A helical minibinder against riboflavin synthase

The starting design was an 80-residue helical minibinder that rested its second and third helices against riboflavin synthase from Gemmatimonadota (the sequence shown may be a single domain of the protein). All structures and binding changes described here were predicted by a computational model, not observed in experiments.

Target sequence: MFTGIIEAQGRIETMEDRERLRVLRIETPAGFTTDVSVGDSVAVDGACLTAVDVGPAQFTVEAIRQTLDRTVAGQYEKGTVVNLEKAMVLGHRLDGHIVQGHVDGMGELIRILDDGDAWRLHFHIPESIHRGTILHGSITLNGVSLTVNGLEDPRHLEVGIIPHTWAHTNLSRLAPGDPVNVEGDLIGKYVARWMAGRDLPPTS

Starting binder sequence: SSVLELLREMIDLLEEAIEELKNSKHGNEGNILMLESILKAVKDMYDYYKENPEDIDEDDYNLIKDMKEHIKEMVEKLRQ

This is the structural model for those sequences.
Amino acid sequence: MFTGIIEAQGRIETMEDRERLRVLRIETPAGFTTDVSVGDSVAVDGACLTAVDVGPAQFTVEAIRQTLDRTVAGQYEKGTVVNLEKAMVLGHRLDGHIVQGHVDGMGELIRILDDGDAWRLHFHIPESIHRGTILHGSITLNGVSLTVNGLEDPRHLEVGIIPHTWAHTNLSRLAPGDPVNVEGDLIGKYVARWMAGRDLPPTS
Amino acid sequence: SSVLELLREMIDLLEEAIEELKNSKHGNEGNILMLESILKAVKDMYDYYKENPEDIDEDDYNLIKDMKEHIKEMVEKLRQ
Repeated sequence: MFTGIIEAQGRIETMEDRERLRVLRIETPAGFTTDVSVGDSVAVDGACLTAVDVGPAQFTVEAIRQTLDRTVAGQYEKGTVVNLEKAMVLGHRLDGHIVQGHVDGMGELIRILDDGDAWRLHFHIPESIHRGTILHGSITLNGVSLTVNGLEDPRHLEVGIIPHTWAHTNLSRLAPGDPVNVEGDLIGKYVARWMAGRDLPPTS
Repeated sequence: SSVLELLREMIDLLEEAIEELKNSKHGNEGNILMLESILKAVKDMYDYYKENPEDIDEDDYNLIKDMKEHIKEMVEKLRQ
């Protein structure tokens, strides 16, 4: 489980393709890996991956084909900046919303509007995720928990980014046309699954 | 407990949380609107099963039970 509050930004240091997976070594700020052990889960741009090697300022994960196909990880290059969050531990404060770290698909940034005090980002997201998205609810983009400020059928999403989030996540590095990992709200997913079982129209 | 009972409990929990936020100096309009949107969805599910009691099955029960647990966690976070 994760919160969608980014703890650090990492950088893809090396990538190695193997037959059924890609090995990603991720450089981290000092101190990030202090409480990370082999076997622990780390969200990388919101995708929950298992650490298979851990050093003082880096860790290694393995991304299987499905992960590479469903997430922005398939497009990583050396030097790509990624959002990092360690899995929640008992007693840890929940400041965002409940995030599983299971990326549902990719969205595309359409435009950025600088609003002086914040940035408004407009995305197209998959219709299946859009149907389960609640206006003023939560959504996760590249592992960042955000409030849904706008929702227009069938694929349009607007979120607002405050200066702290802009400065501390890779959202500020996006350009129009860039993909992002999207995880829909957990409550919205339950409602969407329930409606699909009844062949009912979405409530969003 | 039946699906209707689970949904009723979720409705009660959400209505109580919304009222608390509306009366709190720490209330957030965004959180109130989010809870109201979820409440509407849960009420629609309740009305559906009230009119279609024969559609209740084990998959529905498990889905709604899981949904209730996550709503409880969300509400507890908002009360802090």

Much of the interface lay along a target helix bearing L186, I187, Y190, R193, W194 and R198. From the binder's second helix, I38 packed against I187, while M45, Y48 and Y49 gathered around W194. From its third helix, L63, D66, M67 and H70 surrounded Y190, and D60 formed a salt bridge with R198. Away from that target helix, binder L33 met the strand residue H136 and binder K77 met the loop residue L94. Each new design was made from the best one so far, the incumbent, and compared with it.

The first design swapped M to I at position 45 and Y to F at position 48. Both original residues packed against target W194, and Y48 also lay against R198. The modeled complex suggested that the pair left binding about unchanged, and the starting design remained the incumbent. I45 and F48 kept the same partners, probably because both still offered a nonpolar surface to the tryptophan ring.

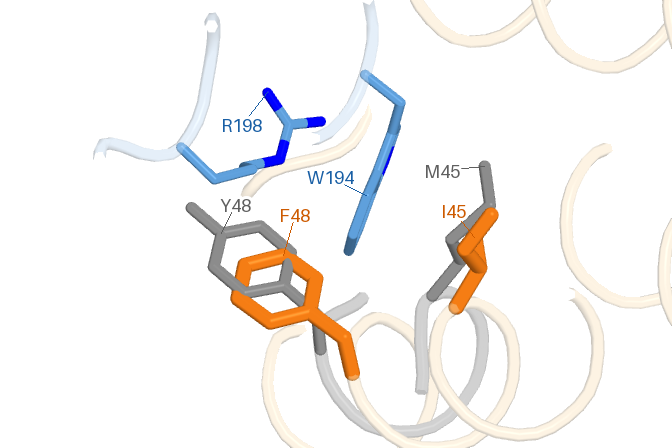
The swaps M to I at position 45 and Y to F at position 48 beside target W194 and R198, with old side chains in gray, new ones in orange and target residues in blue. Only one of the repeated predictions is pictured each time, with dashes for its possible hydrogen bonds; a bond that most other predictions lack is treated as absent in the text.

The second design swapped D to E at position 60 and L to P at position 63. D60 had paired with target R198, and L63 had packed against Y190, R193 and W194. After these swaps the binder was predicted to bind more loosely, and neither was kept. The model could not place it reliably on the target. Proline disrupts helical hydrogen bonding and is the likelier cause, since glutamate preserves the charge, but the two were not tested apart.

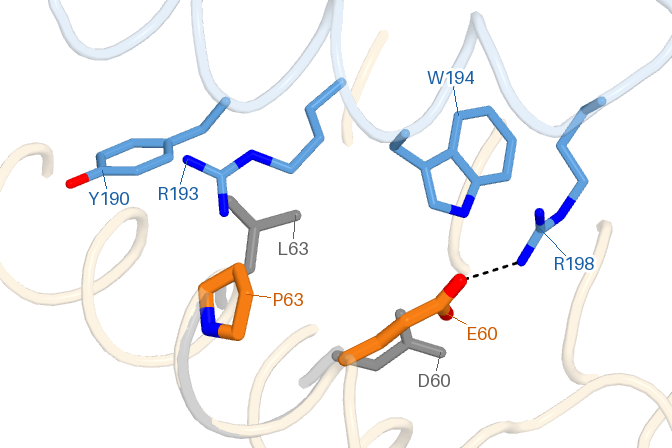
The swaps L to P at position 63 and D to E at position 60, with target Y190, R193, W194 and R198.

The third design swapped G to A at position 30, which had no stable contact with the target, and L to F at position 63, where leucine met target Y190, R193 and W194. In the calculations the pair appeared neutral, and the incumbent stayed. The binder shifted its pose, with A30 grazing target H136 and F63 keeping the leucine's partners. There seemed to be room for a larger hydrophobic side chain here, without evident benefit.

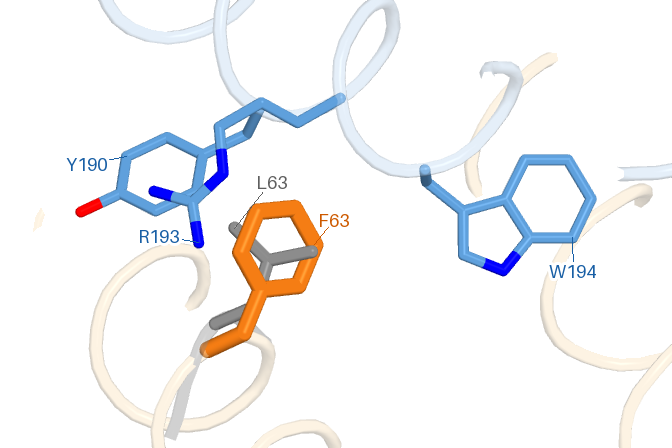
The swap L to F at position 63, with target Y190, R193 and W194.

The fourth design swapped only M to I at position 45, against target W194. Carrying this swap, the binder was predicted to bind like the incumbent, which stayed in place. I45 still packed on the tryptophan, suggesting that a branched hydrophobic side chain served as well as a flexible one.

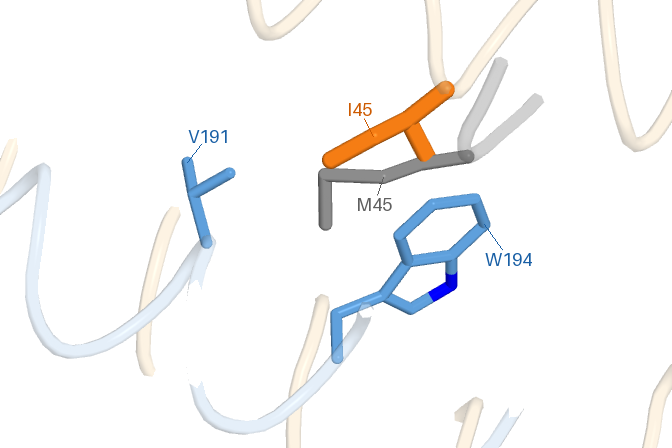
The swap M to I at position 45, with target V191 and W194.

The fifth design swapped D to T at position 44 and M to D at position 45. D44 had only brushed target W194 and T203, whereas M45 packed against W194. Incorporating both was expected to reduce affinity, and they were dropped. No reliable binding arrangement emerged. A carboxylate is costly to bury against an aromatic ring, which would explain why aspartate fared worse than isoleucine at position 45, though T44 may have contributed.

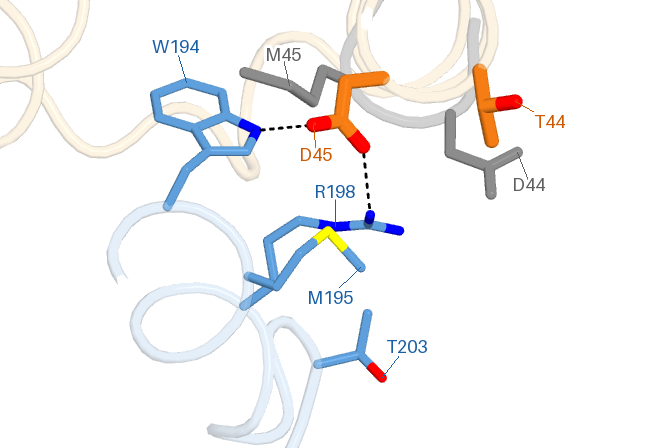
The swaps M to D at position 45 and D to T at position 44, with target W194, M195, R198 and T203.

The sixth design swapped M to H at position 34, where methionine made only glancing contact with the target strand of H136, G137 and S138. The modeled complex suggested that this tightened binding, and the design became the incumbent. H34 packed against G137 and S138 and hydrogen-bonded to S138 and target D185. A ring that can both donate and accept hydrogen bonds probably suited this polar patch better than methionine did.

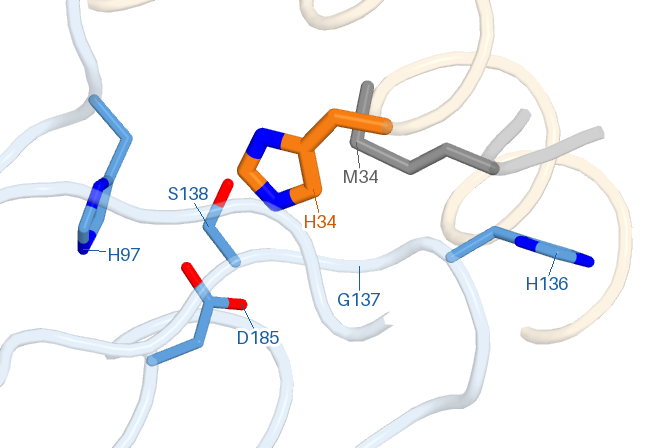
The swap M to H at position 34, with target H97, H136, G137, S138 and D185.

The seventh design swapped S to E at position 1, which had no lasting target contact, and H to M at position 34, where histidine bonded to target S138 and D185. After these swaps the binder was expected to bind more loosely, so the incumbent was retained. E1 made no steady contact either, and M34 packed against target H136 and G137 without the hydrogen bonds. Binder S37 gained a bond to the backbone of target L135, while binder M74 lost contact with target I98. Read alongside the sixth design, this pointed to the loss of histidine as the probable cause.

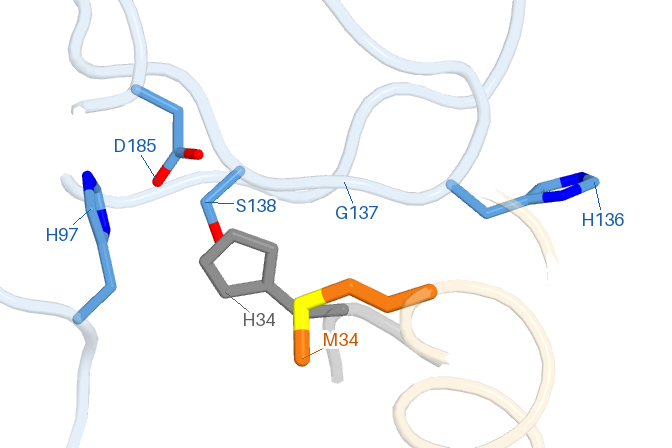
The swap H to M at position 34, with target H97, H136, G137, S138 and D185.

The eighth design swapped I to E at position 38, which packed against target I187. In the model this appeared to compromise binding, and it was not carried forward. E38 still reached I187, and binder M67 now did too, but the new carboxylate sat close to target D185. Repulsion between like charges, along with a poorer match to the nonpolar isoleucine, plausibly explained the loss.

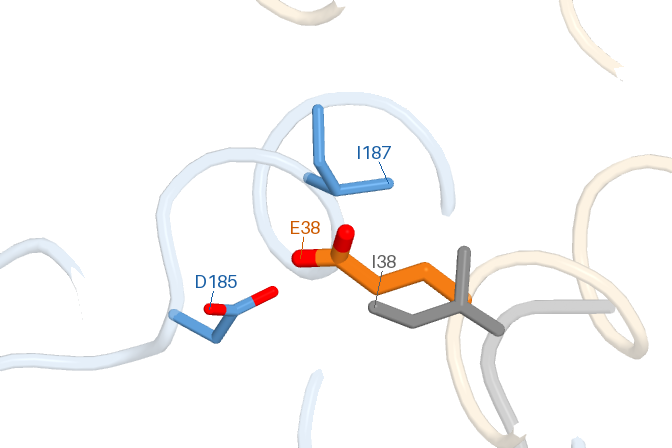
The swap I to E at position 38, with target D185 and I187.

The ninth design swapped A to Y at position 41 and M to L at position 67. A41 had packed against target V191, and M67 against Y190. Carrying both, the binder was predicted to bind better than the incumbent and replaced it. Y41 reached target I134 as well as V191, while L67 stayed on Y190. Binder L33 and H34 picked up packing with target H136, and binder S37 bonded to the L135 backbone, although H34 lost its hold on S138 and D185. The tyrosine may have filled space that alanine left empty, but this design could not divide the credit between the swaps.

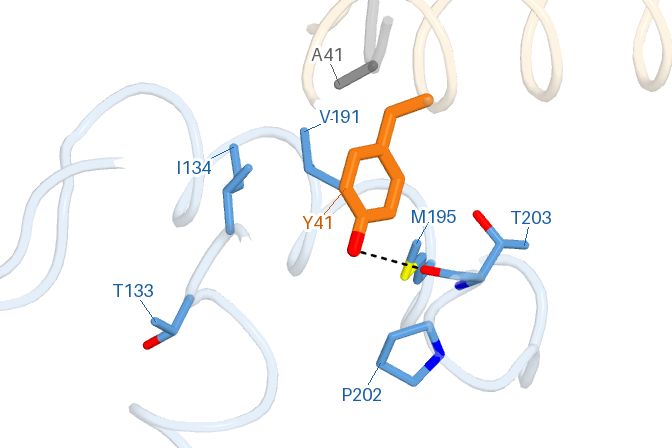
The swap A to Y at position 41, with target residues including I134, V191 and M195.

The tenth design swapped L to K at position 33, next to target H136, and H to Y at position 70, which packed against L186 and Y190. Incorporating the pair was expected to reduce affinity sharply, and it was discarded. K33 still met H136. Y70 lay against target I98, L186 and I187 but no longer against Y190. Leaving Y190 may have been costly, as may replacing leucine with a charged residue, and the effects could not be separated.

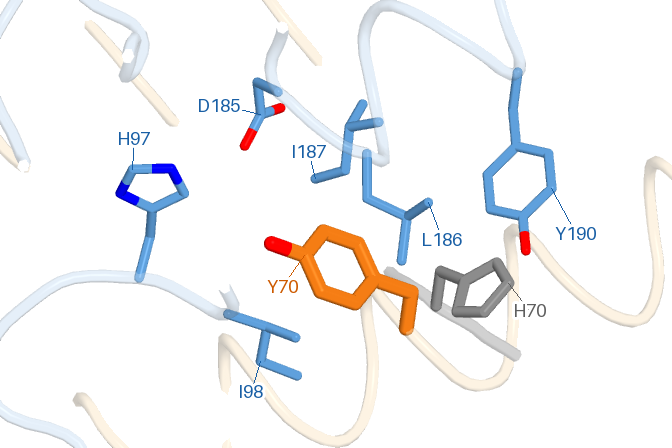
The swap H to Y at position 70, with target residues including I98, L186, I187 and Y190.

The eleventh design swapped Y to F at position 41 and L to V at position 67. Y41 had spanned target I134 and V191, and L67 had rested on Y190. The modeled complex suggested much looser binding, and the incumbent stood. The pose shifted, with F41 meeting V191 and W194 but not I134, while V67 remained on Y190. Binder S37 lost its bond to target L135, and binder M45 and M74 came away from target V191 and I187, respectively. Small chemical changes seemed to have unsettled the fit of both helices.

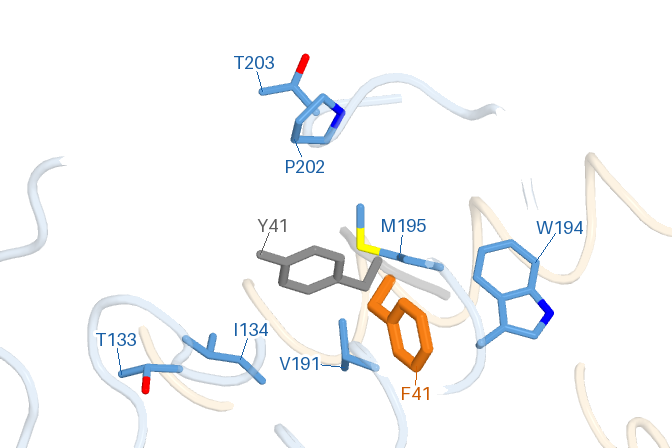
The swap Y to F at position 41, with target residues including I134, V191 and W194.

The twelfth design swapped E to I at position 29, which had no stable contact with the target. After this swap the binder was predicted to bind more loosely, and E29 was retained. I29 made no steady contact either, so the contacts did not explain the result.

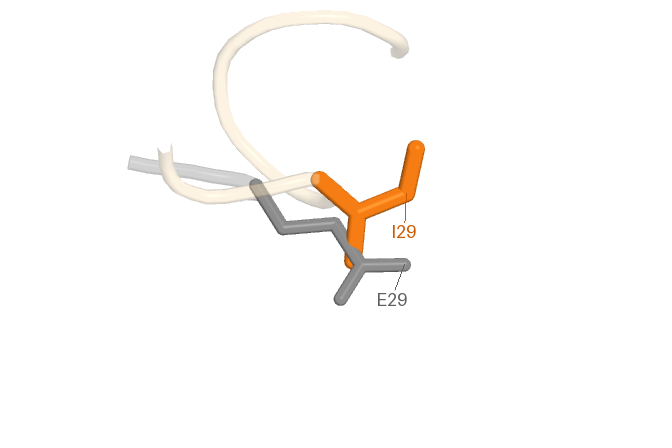
The swap E to I at position 29, with no target residue close enough to be drawn.

The thirteenth design swapped Y to I at position 49 and I to F at position 71. Y49 had packed against target W194 and hydrogen-bonded to both W194 and R198, while I71 only skimmed I187. In the calculations the pair appeared to compromise binding severely, and both were dropped. The model found no dependable placement for the binder. Isoleucine cannot make the tyrosine's side-chain hydrogen bonds, and phenylalanine might have crowded its neighbors, so either could have been responsible.

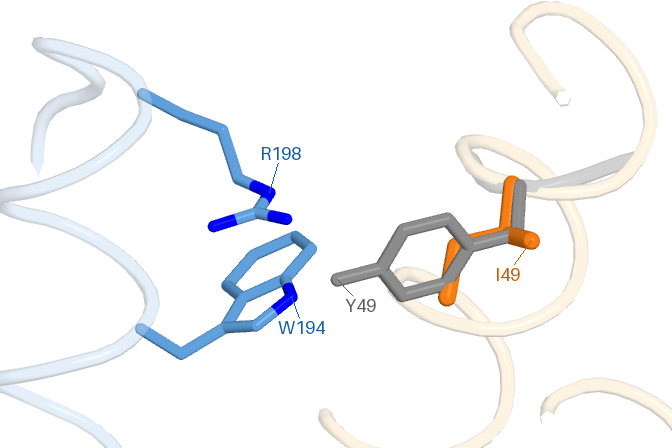
The swap Y to I at position 49, with the variant laid onto the earlier design's pose beside target W194 and R198.

The fourteenth design swapped only Y to F at position 41, where tyrosine packed against target I134 and V191. Carrying this swap, the binder was predicted to bind far worse than the incumbent, which kept its place. F41 again traded I134 for W194, and binder M45 and M74 again lost target V191 and I187. Removing the hydroxyl was thus enough for a large predicted loss, even with L67 intact. No hydrogen bond to the target was identified for that group, so it may have mattered by extending or orienting the ring toward I134.

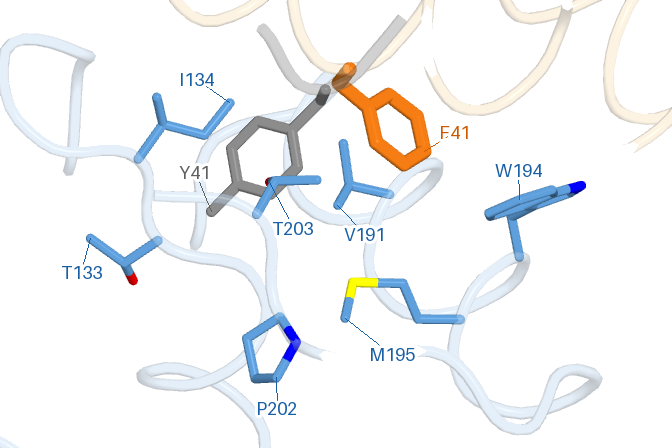
The swap Y to F at position 41 on its own, with target residues including I134, V191 and W194.

The fifteenth design swapped L to F at position 63 and H to F at position 70. In the incumbent, L63 packed against target R193 and W194, and H70 against L186 and Y190. Incorporating both was expected to reduce affinity greatly, and neither was kept. F63 added contact with Y190, but F70 left it for target I98, L186 and I187, as Y70 had, and binder M74 lost I187. F63 had been tolerated in the third design, so suspicion fell on the larger ring at position 70, although that swap was never tested alone.

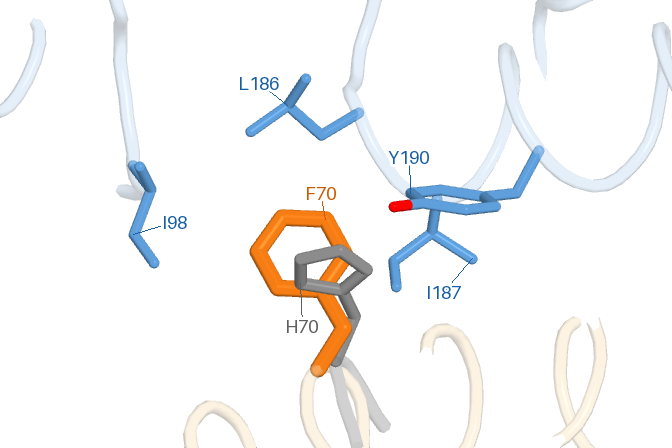
The swap H to F at position 70, with target I98, L186, I187 and Y190.

The sixteenth design swapped Y to F at position 48, which packed against target W194, R198 and L200. The modeled complex suggested essentially unchanged binding, and the incumbent stayed. F48 lost L200 but kept W194 and R198. Here, unlike at position 41, the ring seemed sufficient without its hydroxyl.

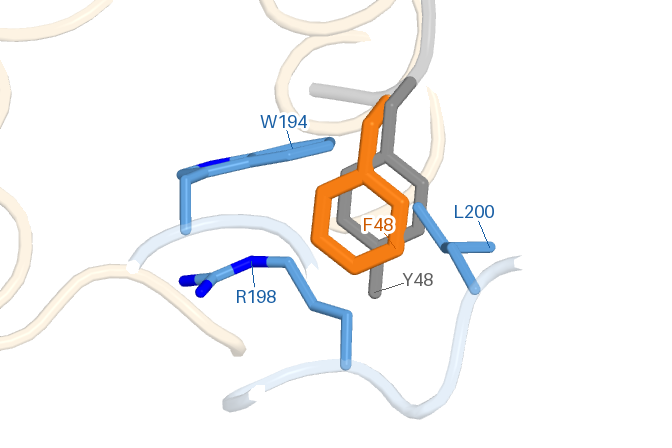
The swap Y to F at position 48, with target W194, R198 and L200.

The seventeenth design swapped D to G at position 66 and K to R at position 77. D66 had packed against target Y190, and K77 against L94. After these swaps the binder was predicted to bind more tightly, and it became the incumbent. G66 hardly met Y190, but binder L63 regained its packing there, and R77 lightly brushed the target loop at L94, G96, H97 and I98. Removing the aspartate may have let Y190 settle against the leucine, or arginine may have suited the loop better, but neither swap was isolated.

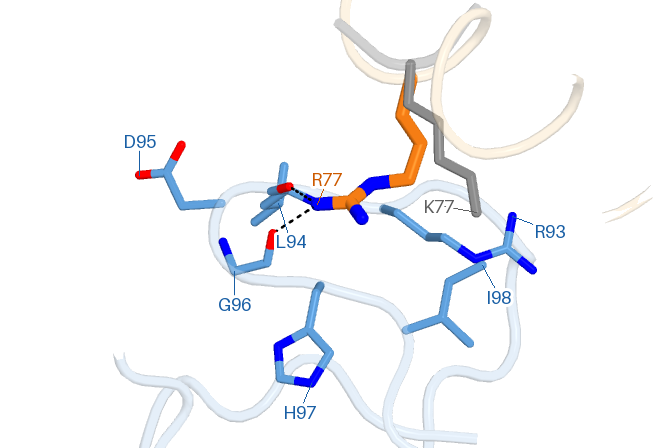
The swap K to R at position 77, with the target loop from R93 to I98.

The seventeenth design was the best overall, with a confidently modeled interface and far better predicted binding than the start. It carried M to H at position 34, A to Y at position 41, D to G at position 66, M to L at position 67 and K to R at position 77.

Final binder sequence: SSVLELLREMIDLLEEAIEELKNSKHGNEGNILHLESILKYVKDMYDYYKENPEDIDEDDYNLIKGLKEHIKEMVERLRQ

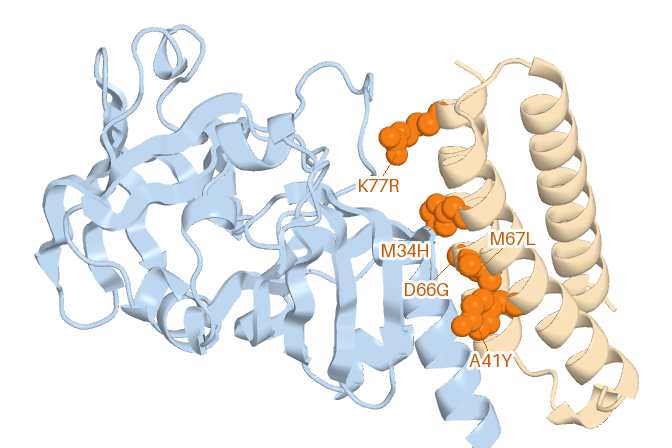
The whole final complex, with the target in pale blue, the binder in pale orange and the side chains that differ from the start as orange spheres.

For this target, the predictions favored hydrophobic and aromatic cover along the helix bearing I187, Y190, V191 and W194. On the binder's second helix, that meant a nonpolar residue such as isoleucine at position 38, tyrosine specifically at 41 to reach target I134, methionine or isoleucine at 45, and tyrosine or phenylalanine at 48. The best design also kept Y49 hydrogen-bonded to target W194. Along the target's L135 to S138 strand, the model preferred histidine to methionine at binder position 34, accompanied by L33 packing and a hydrogen bond from S37 to the target backbone.

On the third helix, the favored arrangement enclosed target Y190 with binder L63, L67 and a hydrogen-bonding H70, with binder E73 against target I98 and binder M74 against target I187. G66 and R77 were supported only as a pair. The predictions argued against glutamate at position 38 near target D185, phenylalanine at 41 and, for unclear reasons, isoleucine at 29. Less certainly, because they came with other swaps, they also argued against aspartate at 45, proline at 63, loss of the tyrosine at 49 and larger aromatic rings at 70.